A minibinder for a recombinase zinc beta ribbon domain-containing protein

The starting design is an 88-residue helical minibinder that lays its first two helices and a later loop against its target, a recombinase zinc beta ribbon domain-containing protein from Bacteroidia. Every structure and binding outcome here comes from computation, not from experiment.

Target sequence, possibly a single domain of the protein: MKKQLSITTKEMCRQNIIGVKVEDSTRSFNNTLGGTVTKPIRRTKYLKICWMCGSPYESHKSNTYACSQRCSNNLVYARKNGYLPPANMEQMTKEKNVKEVKQRFGYV

Starting binder sequence: GEEEDQELNDKIDDFLEIYDYLSPEEKADQRRYYAQLLDRMPLRMVRRFIRLVREYLRDPFYAKYRRSLRALERAAIAVYLRRLRNGQ

Predicted complex (target, then binder):
Amino acid sequence: MKKQLSITTKEMCRQNIIGVKVEDSTRSFNNTLGGTVTKPIRRTKYLKICWMCGSPYESHKSNTYACSQRCSNNLVYARKNGYLPPANMEQMTKEKNVKEVKQRFGYV
Amino acid sequence: GEEEDQELNDKIDDFLEIYDYLSPEEKADQRRYYAQLLDRMPLRMVRRFIRLVREYLRDPFYAKYRRSLRALERAAIAVYLRRLRNGQ
């Protein structure tokens, strides 16, 4: 069965965020002198629900909609062929489920 | 396309993640580094980069990065204008 998805990829990546935390970490970056500099930073981590399999996952990037490359590839295929993403995002982002997942992953 | 926008968005996200942790000298170096990256892109991609940065600026999700985004926008605009003057 084919259905057309009406939400944008940007909206998909926003709707699947269920938790946010900030952790001590490091980040490396290149400079104009040909070197690499490493800084201690407070890095944001997002707790998200995969649009393909419905599994919770963590990412430092807000602009993801899948937990793995495999799920991402499957979602690209589904979108190209007019299929809806399989995960029930509305149900999985309900307050009770979000609370249980956040507790499991150590968010608030 | 979407792949090109993803690559540009990744560059913007990388800039935003570190910029506020940098000293003034390091900030200036990063602005030059990104100007160099933009200088090696087709001019149409520099224009696209500016449009994407402006989308970030309008997005409440990125409100805390407003100053960093303005710095990136100014650097990208400077590159774009210089290349237009030089016919590149």
């Amino acid at each position: 069965m084919k259905k057309q998805l009406s939400i944008t990829t940007k909206e998909m990546c926003r709707q699947n965020i269920i938790g946010v935390k900030v952790e001590d970490s490091t980040r490396s970056f290149n400079n104009t002198l040909g070197g690499t500099v490493t800084k201690p930073i407070r890095r944001t981590k997002y707790l998200k629900i995969c649009w393909m399999c419905g599994s919770p996952y963590e990412s430092h990037k807000s602009n993801t909609y899948a937990c793995s490359q495999r799920c991402s590839n499957n979602l690209v295929y589904a979108r190209k062929n007019g299929y809806l993403p399989p995960a029930n995002m509305e149900q999985m982002t309900k307050e009770k489920n979000v609370k249980e997942v956040k507790q499991r992953f150590g968010y608030v | 396309g979407e792949e090109e926008d993803q690559e540009l968005n990744d560059k913007i996200d990388d800039f935003l993640e570190i910029y506020d942790y940098l000293s003034p000298e390091e900030k200036a170096d990063q602005r030059r580094y990104y100007a160099q990256l933009l200088d090696r892109m087709p001019l149409r991609m520099v224009r696209r980069f500016i449009r994407l940065v402006r989308e970030y600026l309008r997005d409440p999700f990125y409100a805390k990065y407003r100053r960093s985004l303005r710095a990136l926008e100014r650097a990208a605009i400077a590159v774009y204008l210089r290349r237009l003057r030089n016919g590149q």

On binder helix 1, Asp10, Asp14 and Glu17 form salt bridges to a basic patch made of target Lys61, Arg27 and Arg43, while binder Ile18, Tyr21 and Leu22 cover the target's strands around Phe29 and Ile41. On helix 2, Glu26 pairs with target Lys39, and Asp29, Gln30 and Tyr33 follow the target from Phe29 to Thr32. The binder loop carrying Asp59, Phe61 and Tyr62 lies near target Arg14 and Ser62. Each variant is compared with the parent, the best design so far.

What does E2Q+Q6R+D14V+D29E do to the starting design? Computed binding stays about level, and the parent is kept. Binder Glu29 reproduces the aspartate's hydrogen bonds to target Thr32, and positions 2 and 6 give up only glancing contacts. Val14 loses the salt bridge to target Arg27, which suggests that this pair is dispensable or that its loss is offset elsewhere.

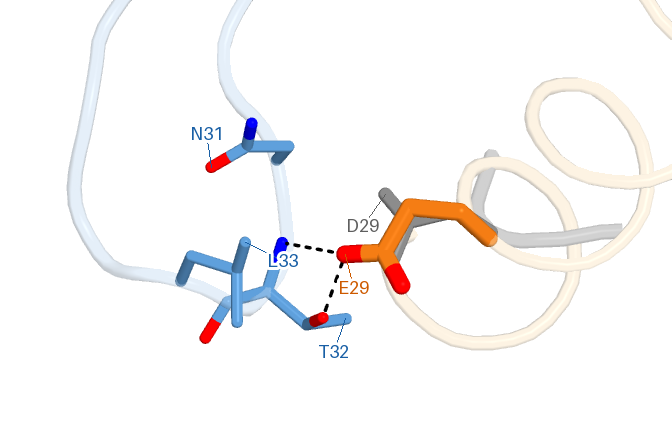
D29E is shown with the old side chain in gray, the new one in orange, and target Asn31, Thr32 and Leu33 in blue. Each close-up shows one of several predicted models, with close polar atoms joined by dashes; only those that persist from model to model count as bonds in the text.

How does E2R+Y33F fare? Predicted binding is essentially unchanged, so the parent stays. Without the tyrosine hydroxyl, binder Phe33 makes no hydrogen bond to target Asn30, but its ring still lies against Asn30, Asn31 and Thr32. The hydroxyl therefore seems to add little. Binder Arg2 finds no lasting partner.

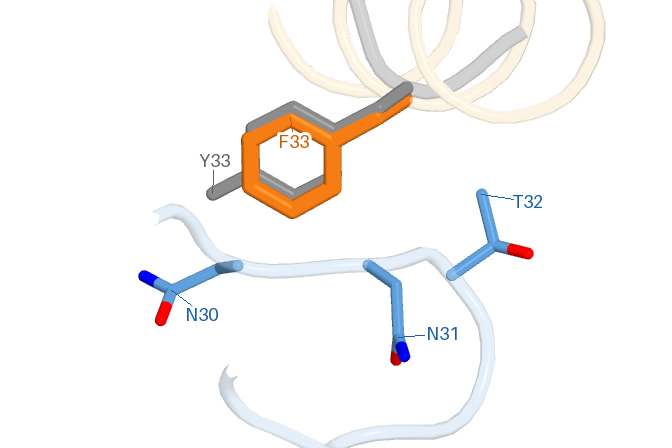
Y33F is shown beside target Asn30, Asn31 and Thr32.

What follows from E17R+D29R? Computed binding goes down sharply, and the variant cannot be placed reliably on the target. In the parent, Glu17 pairs with target Arg27 and Arg43, and Asp29 hydrogen-bonds to target Thr32. An arginine at 17 would plausibly be repelled by those arginines, though either mutation could contribute.

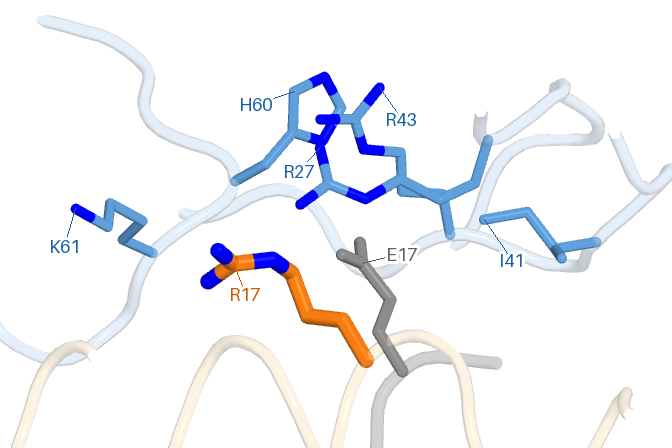
E17R is shown with target Arg27, Ile41 and Arg43.

Does R32L+V53A change anything? It is predicted to strengthen binding and becomes the parent. Binder Arg32 only grazes target Thr32, whereas Leu32 settles against it, as suits a nonpolar side chain beside threonine's methyl group. Position 53, on binder helix 3, has no lasting target contact before or after. The new packing is a possible explanation, but the two mutations are not tested apart.

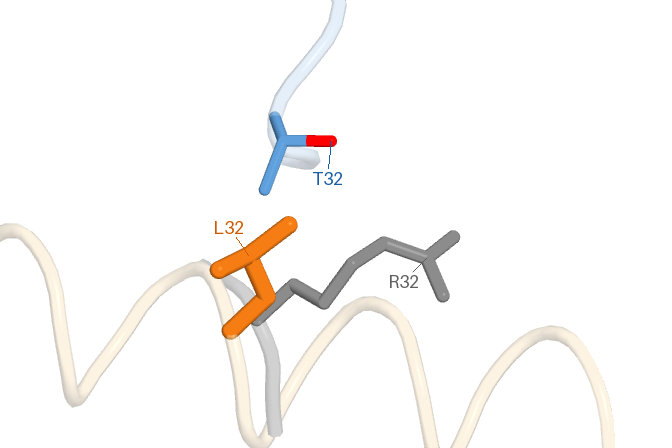
R32L is shown next to target Thr32.

What is the effect of E2I+E26D? Computed binding goes down. In this parent, Glu2 hydrogen-bonds to target Thr9 and pairs with target Arg79, while Ile2 merely rests against Arg79. Binder Asp26 keeps its charge but loses the salt bridge to target Lys39, probably because it is one carbon shorter. Either loss could matter.

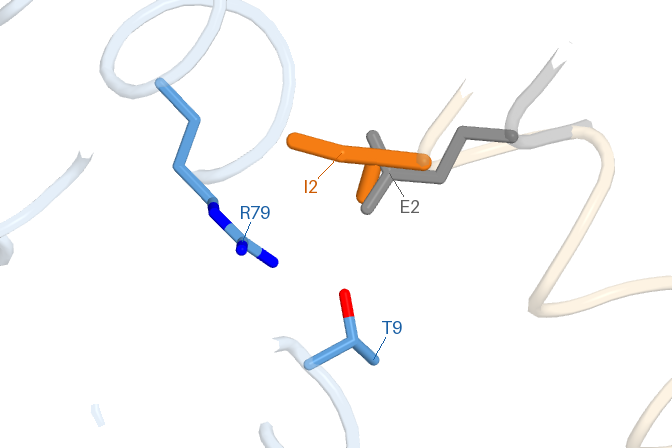
E2I is shown with target Thr9 and Arg79.

How does E26I+F61D compare with the parent? It is predicted to weaken binding. Binder Ile26 trades the salt bridge to target Lys39 for contact with target Phe29. In the binder loop, Phe61 nestles among target Arg14, Ile17, Tyr46 and Ser62, whereas Asp61 only pairs with Arg14. The new contacts apparently fail to make up for the old ones.

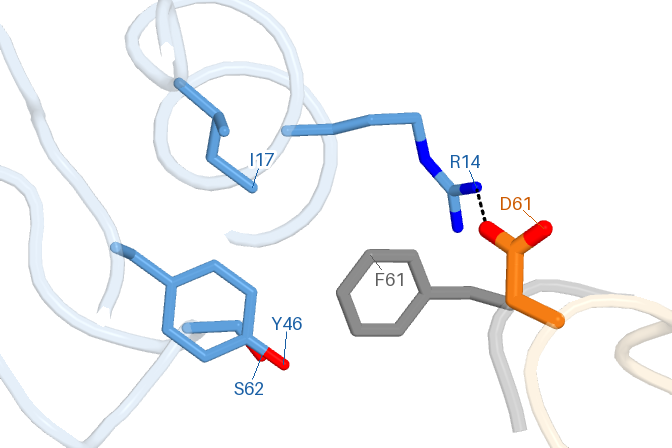
F61D is shown among target Arg14, Ile17, Tyr46 and Ser62.

What happens with I18W+Y33T? Computed binding goes down. Binder Trp18 meets the same target residues as the isoleucine, Arg27 and Phe29, while the small Thr33 gives up the ring's cover of target Asn30 through Thr32. Binder Glu17 also loses contact with target Ile41, and binder Gln30 its hydrogen bond to the target backbone. Crowding at 18, a gap at 33, or both may be responsible.

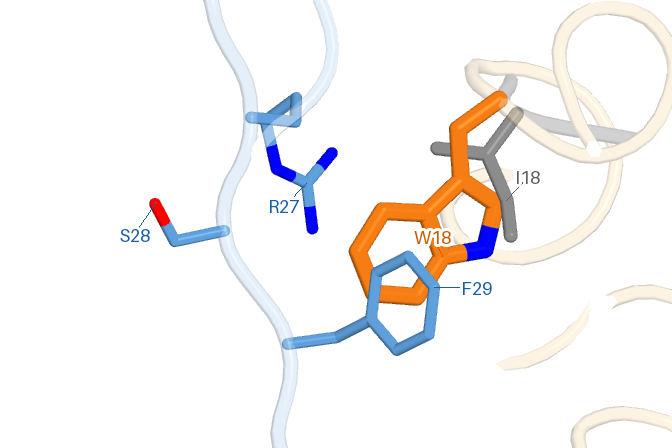
I18W is shown against target Arg27, Ser28 and Phe29.

Where does D13M+F61K lead? The pair is predicted to weaken binding. On binder helix 1, Met13 drops the hydrogen bond to target Asn63. Lys61 keeps none of the phenylalanine's packing, and nearby binder Asp59 loses its salt bridges to target Lys10 and Arg14. A positive charge near these basic residues may unsettle the loop.

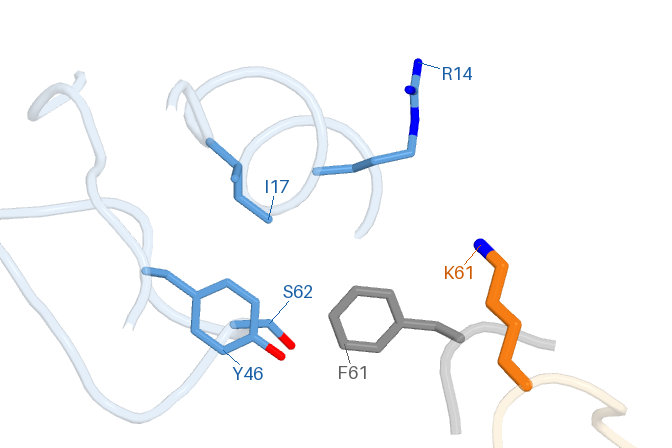
F61K is shown with target Arg14, Ile17, Tyr46 and Ser62.

What comes of E17D+L37I+E73K+A75V? Computed binding goes down. Binder Asp17 still pairs with target Arg27 and Arg43 but no longer packs against Ile41 and Arg43, hinting that glutamate's length matters as well as its charge. The other mutations lie away from the interface, on binder helices 2 and 4, although they could act through the fold.

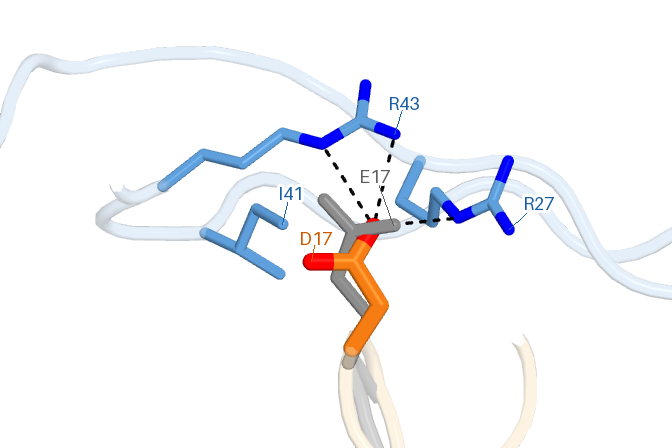
E17D is shown beside target Arg27, Ile41 and Arg43.

How does the interface respond to Q6F+S68A? Computed binding goes up, and this variant becomes the parent. Binder Gln6 has no stable partner, but Phe6 lies against target Thr9 and Tyr65, a surface an aromatic ring can cover well. Along the same helix, Glu2, Asn9 and Asp10 gain contacts with target Tyr65, Asn63 and Lys61, respectively. Ala68, on helix 4, stays off the target, so Phe6 is the likelier cause, though it is not tested alone.

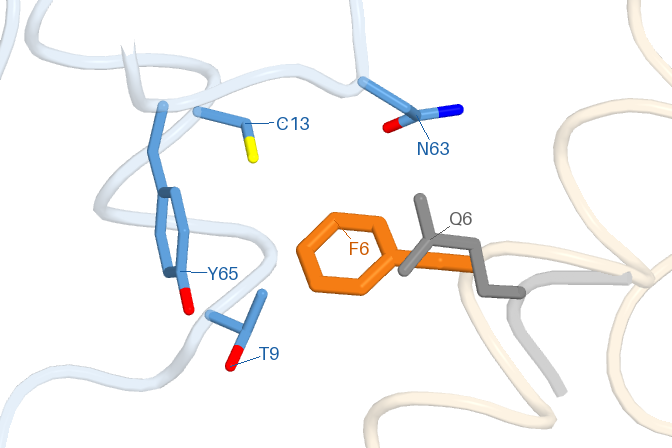
Q6F is shown with target Thr9, Cys13, Asn63 and Tyr65.

What does D13L+D29S+Y56L+Y62S do? It is predicted to weaken binding greatly. Binder Asp13, Tyr56 and Tyr62 all hydrogen-bond to target Asn63, and Tyr62 also to target Ser62; their replacements keep none of these bonds. Binder Ser29 still hydrogen-bonds to target Thr32 but loses the packing there and on Asn31. Stripping several polar partners from one target loop probably explains much of the drop.

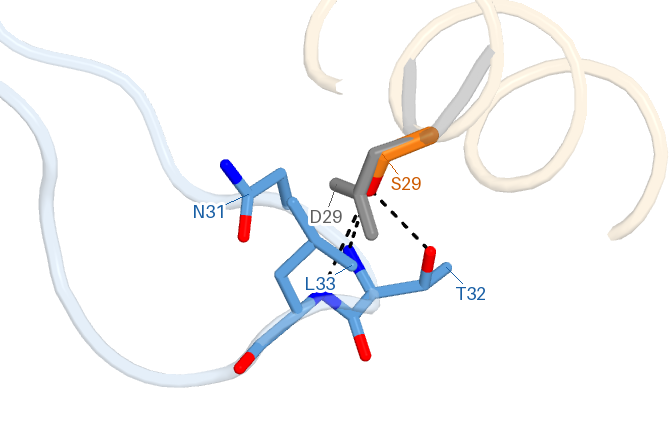
D29S is shown beside target Asn31, Thr32 and Leu33.

Does D13E+R54E make a difference? Computed binding holds about steady, and the parent remains. The longer binder Glu13 hydrogen-bonds to target Ser62 and to the backbone of Ser62 and Asn63. Meanwhile binder Asp10 loses a hydrogen bond to target Lys61 and binder Phe61 slips off Ser62, so gains and losses may cancel. Position 54 stays clear of the target.

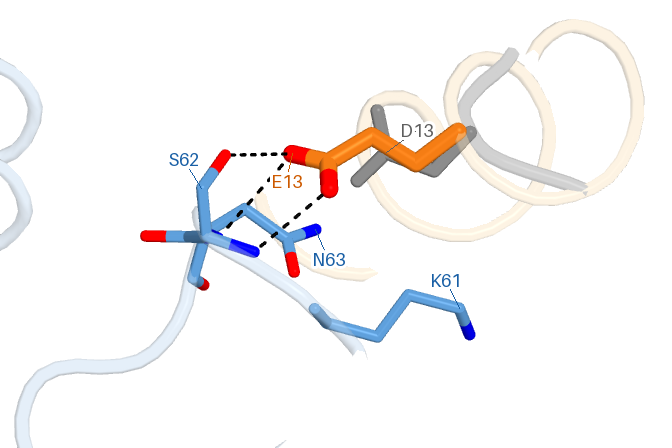
D13E is shown with target Lys61, Ser62 and Asn63.

And what of D13E+L16A? There is little change in predicted binding, and neither mutation is kept. Binder Glu13 again reaches target Ser62, while Ala16, like the leucine, makes no regular target contact. Binder Phe6 gains contact with target Asn63, but binder Glu2 lets go of target Arg79 and its hydrogen bond to Tyr65, in what looks like another even trade.

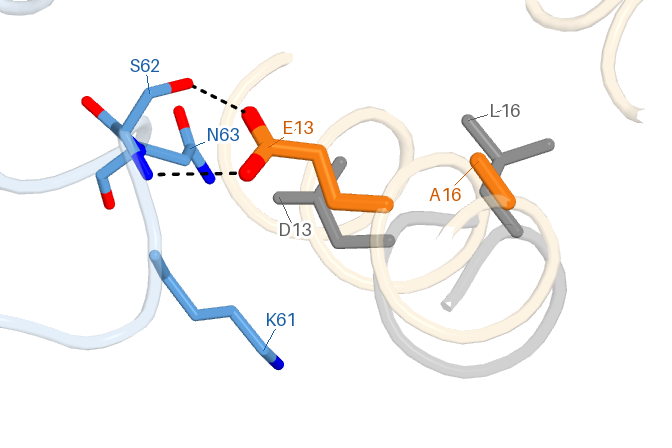
D13E+L16A is shown near target Lys61, Ser62 and Asn63.

How does E17Q+L32S turn out? Computed binding goes down steeply. Binder Gln17 has glutamate's size without its charge, and the salt bridges to target Arg27 and Arg43 give way to a hydrogen bond with Arg43. Binder Ser32 hardly reaches target Thr32. Together with the arginine and aspartate variants, this suggests that position 17 needs both negative charge and reach, although each of them carries other mutations.

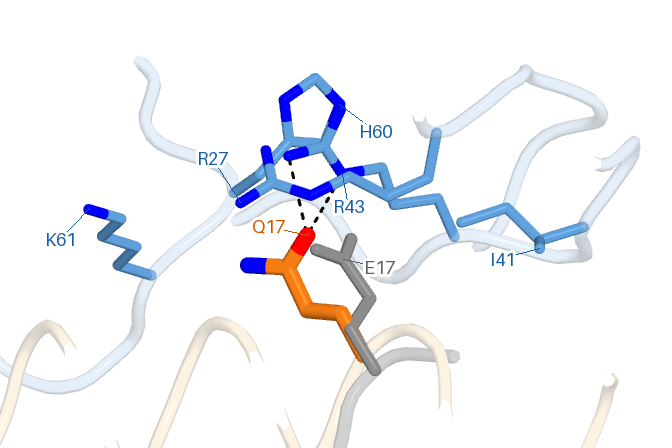
E17Q is shown with target Arg27, Ile41 and Arg43.

What results from E55A+F61E? The variant is predicted to weaken binding. Binder Glu55 only brushes target Lys10, so alanine removes little there, but Glu61 abandons the site around target Ile17 and Tyr46. Contacts also shift near the start of binder helix 1. Variants with aspartate, lysine and glutamate at 61 all fall behind, pointing to a need for nonpolar packing.

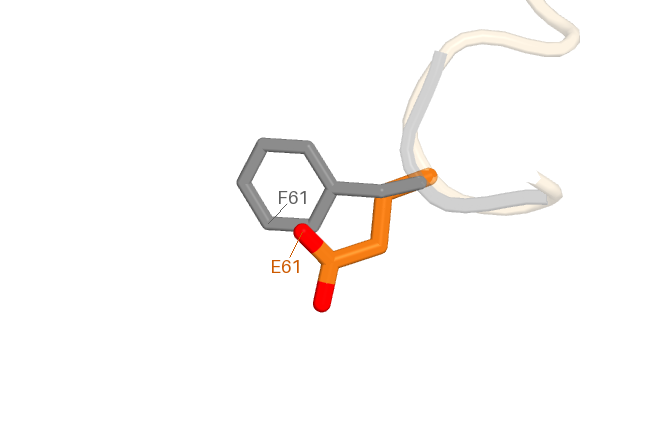
F61E is shown with the old binder laid onto the new pose and no target residue near enough to draw.

What happens with D13E+L16A+L32E+Y56W? Computed binding goes up, making this the parent. Binder Glu13 hydrogen-bonds to target Ser62 and the Asn63 backbone, and Glu32 preserves the packing against target Thr32. Trp56 loses the tyrosine's hydrogen bond to target Asn63 and, like Ala16, has no lasting target contact. Elsewhere, binder Glu3 gains a salt bridge to target Lys80, and binder Lys64 a hydrogen bond to target Thr44. Since D13E+L16A alone is neutral, the gain seems to require L32E, Y56W or both, yet their own contacts do not explain it.

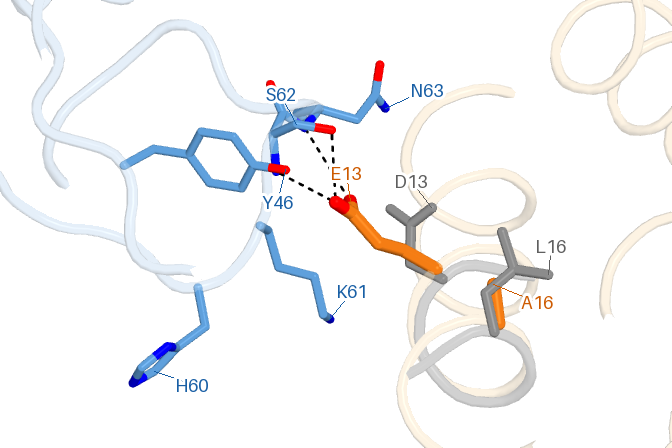
D13E+L16A is shown with target Tyr46 and the loop from His60 to Asn63.

How does F6L+Q30R fare? Computed binding is about the same, and the parent stands. Binder Leu6 still covers target Thr9 and Tyr65, so a nonpolar side chain may suffice without a ring. Binder Arg30 does what the glutamine does, lying against target Phe29 and hydrogen-bonding to the backbone of target Asn30.

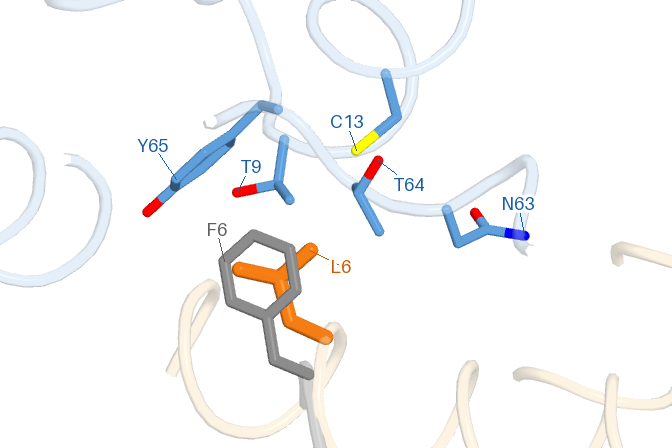
F6L is shown with target Thr9, Asn63 and Tyr65.

What is the effect of F6N+D10W? These mutations are predicted to weaken binding. The small, polar binder Asn6 only skims target Thr9 and Tyr65. Trp10 exchanges the salt bridge to target Lys61 for packing and a backbone hydrogen bond at target Asn63. Binder Glu2 and Glu3 also lose target Tyr65 and Lys80, respectively, suggesting that the start of helix 1 sits less snugly.

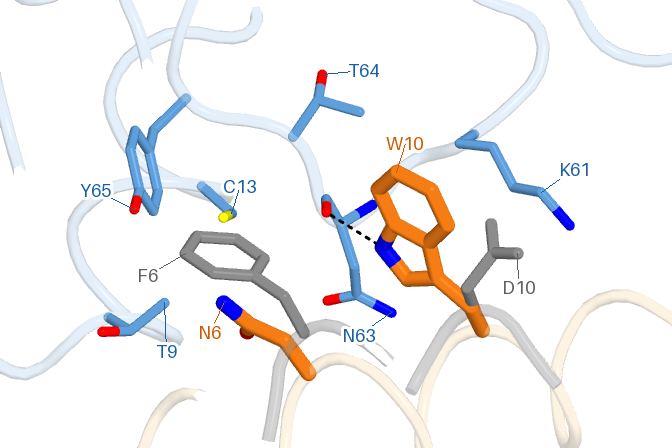
F6N+D10W is shown with target Thr9, Lys61, Asn63 and Tyr65.

Where does E26K+K64L lead? Computed binding goes down by a wide margin, and no dependable bound arrangement emerges. In the parent, Glu26 pairs with target Lys39 and Lys64 hydrogen-bonds to target Thr44. Lysine at 26 would face a like charge, and a leucine side chain at 64 cannot hydrogen-bond, so both may contribute.

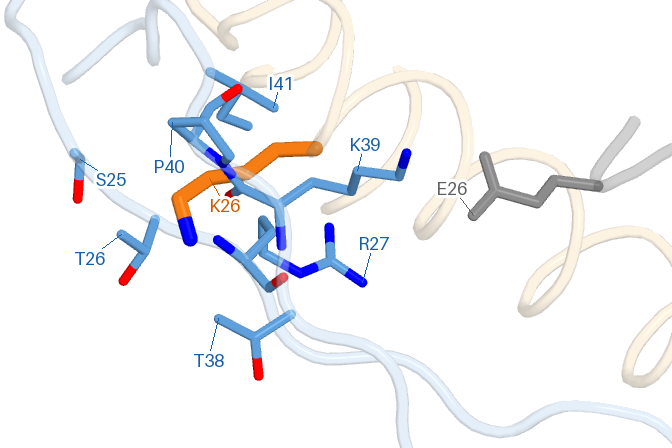
E26K is shown with the variant laid onto the earlier design's pose, near target Arg27, Lys39 and Ile41.

The best design overall is thus the parent produced by D13E+L16A+L32E+Y56W. Relative to the start it carries Q6F+D13E+L16A+R32E+V53A+Y56W+S68A; its computed binding is far stronger, and its interface is predicted with confidence.

Final binder sequence: GEEEDFELNDKIEDFAEIYDYLSPEEKADQREYYAQLLDRMPLRMVRRFIRLAREWLRDPFYAKYRRALRALERAAIAVYLRRLRNGQ

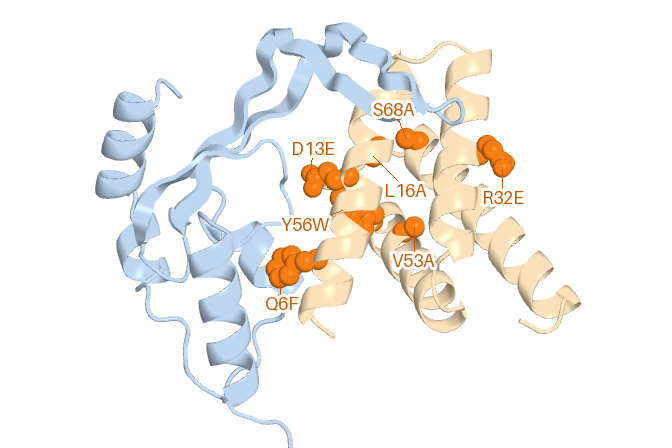
The final complex is shown with the target in pale blue, the binder in pale orange and the side chains that differ from the start as orange spheres.

Against this basic target, the predictions favor a binder with acidic side chains of the proper reach: above all Glu17 beside target Arg27 and Arg43, and Glu26 opposite target Lys39, with further salt bridges from binder Glu2, Glu3, Asp10 and Asp59. They also favor well-placed packing, with Phe61 against target Ile17 and Tyr46, phenylalanine or leucine at 6 over target Thr9 and Tyr65, and an aromatic ring at 33 and leucine or glutamate at 32 beside target Thr32. The target loop at Ser62 and Asn63 appears to want hydrogen-bonding partners, such as an acid at binder position 13 and Tyr62.

Because the mutations come in groups, these preferences remain inferences. On that footing, the predictions argue against shortening, neutralizing or reversing the binder's acids at 17 and 26, putting a charge at 61, using small polar residues at 6 or 33, and removing several hydrogen bonds to the target's Asn63 loop at once.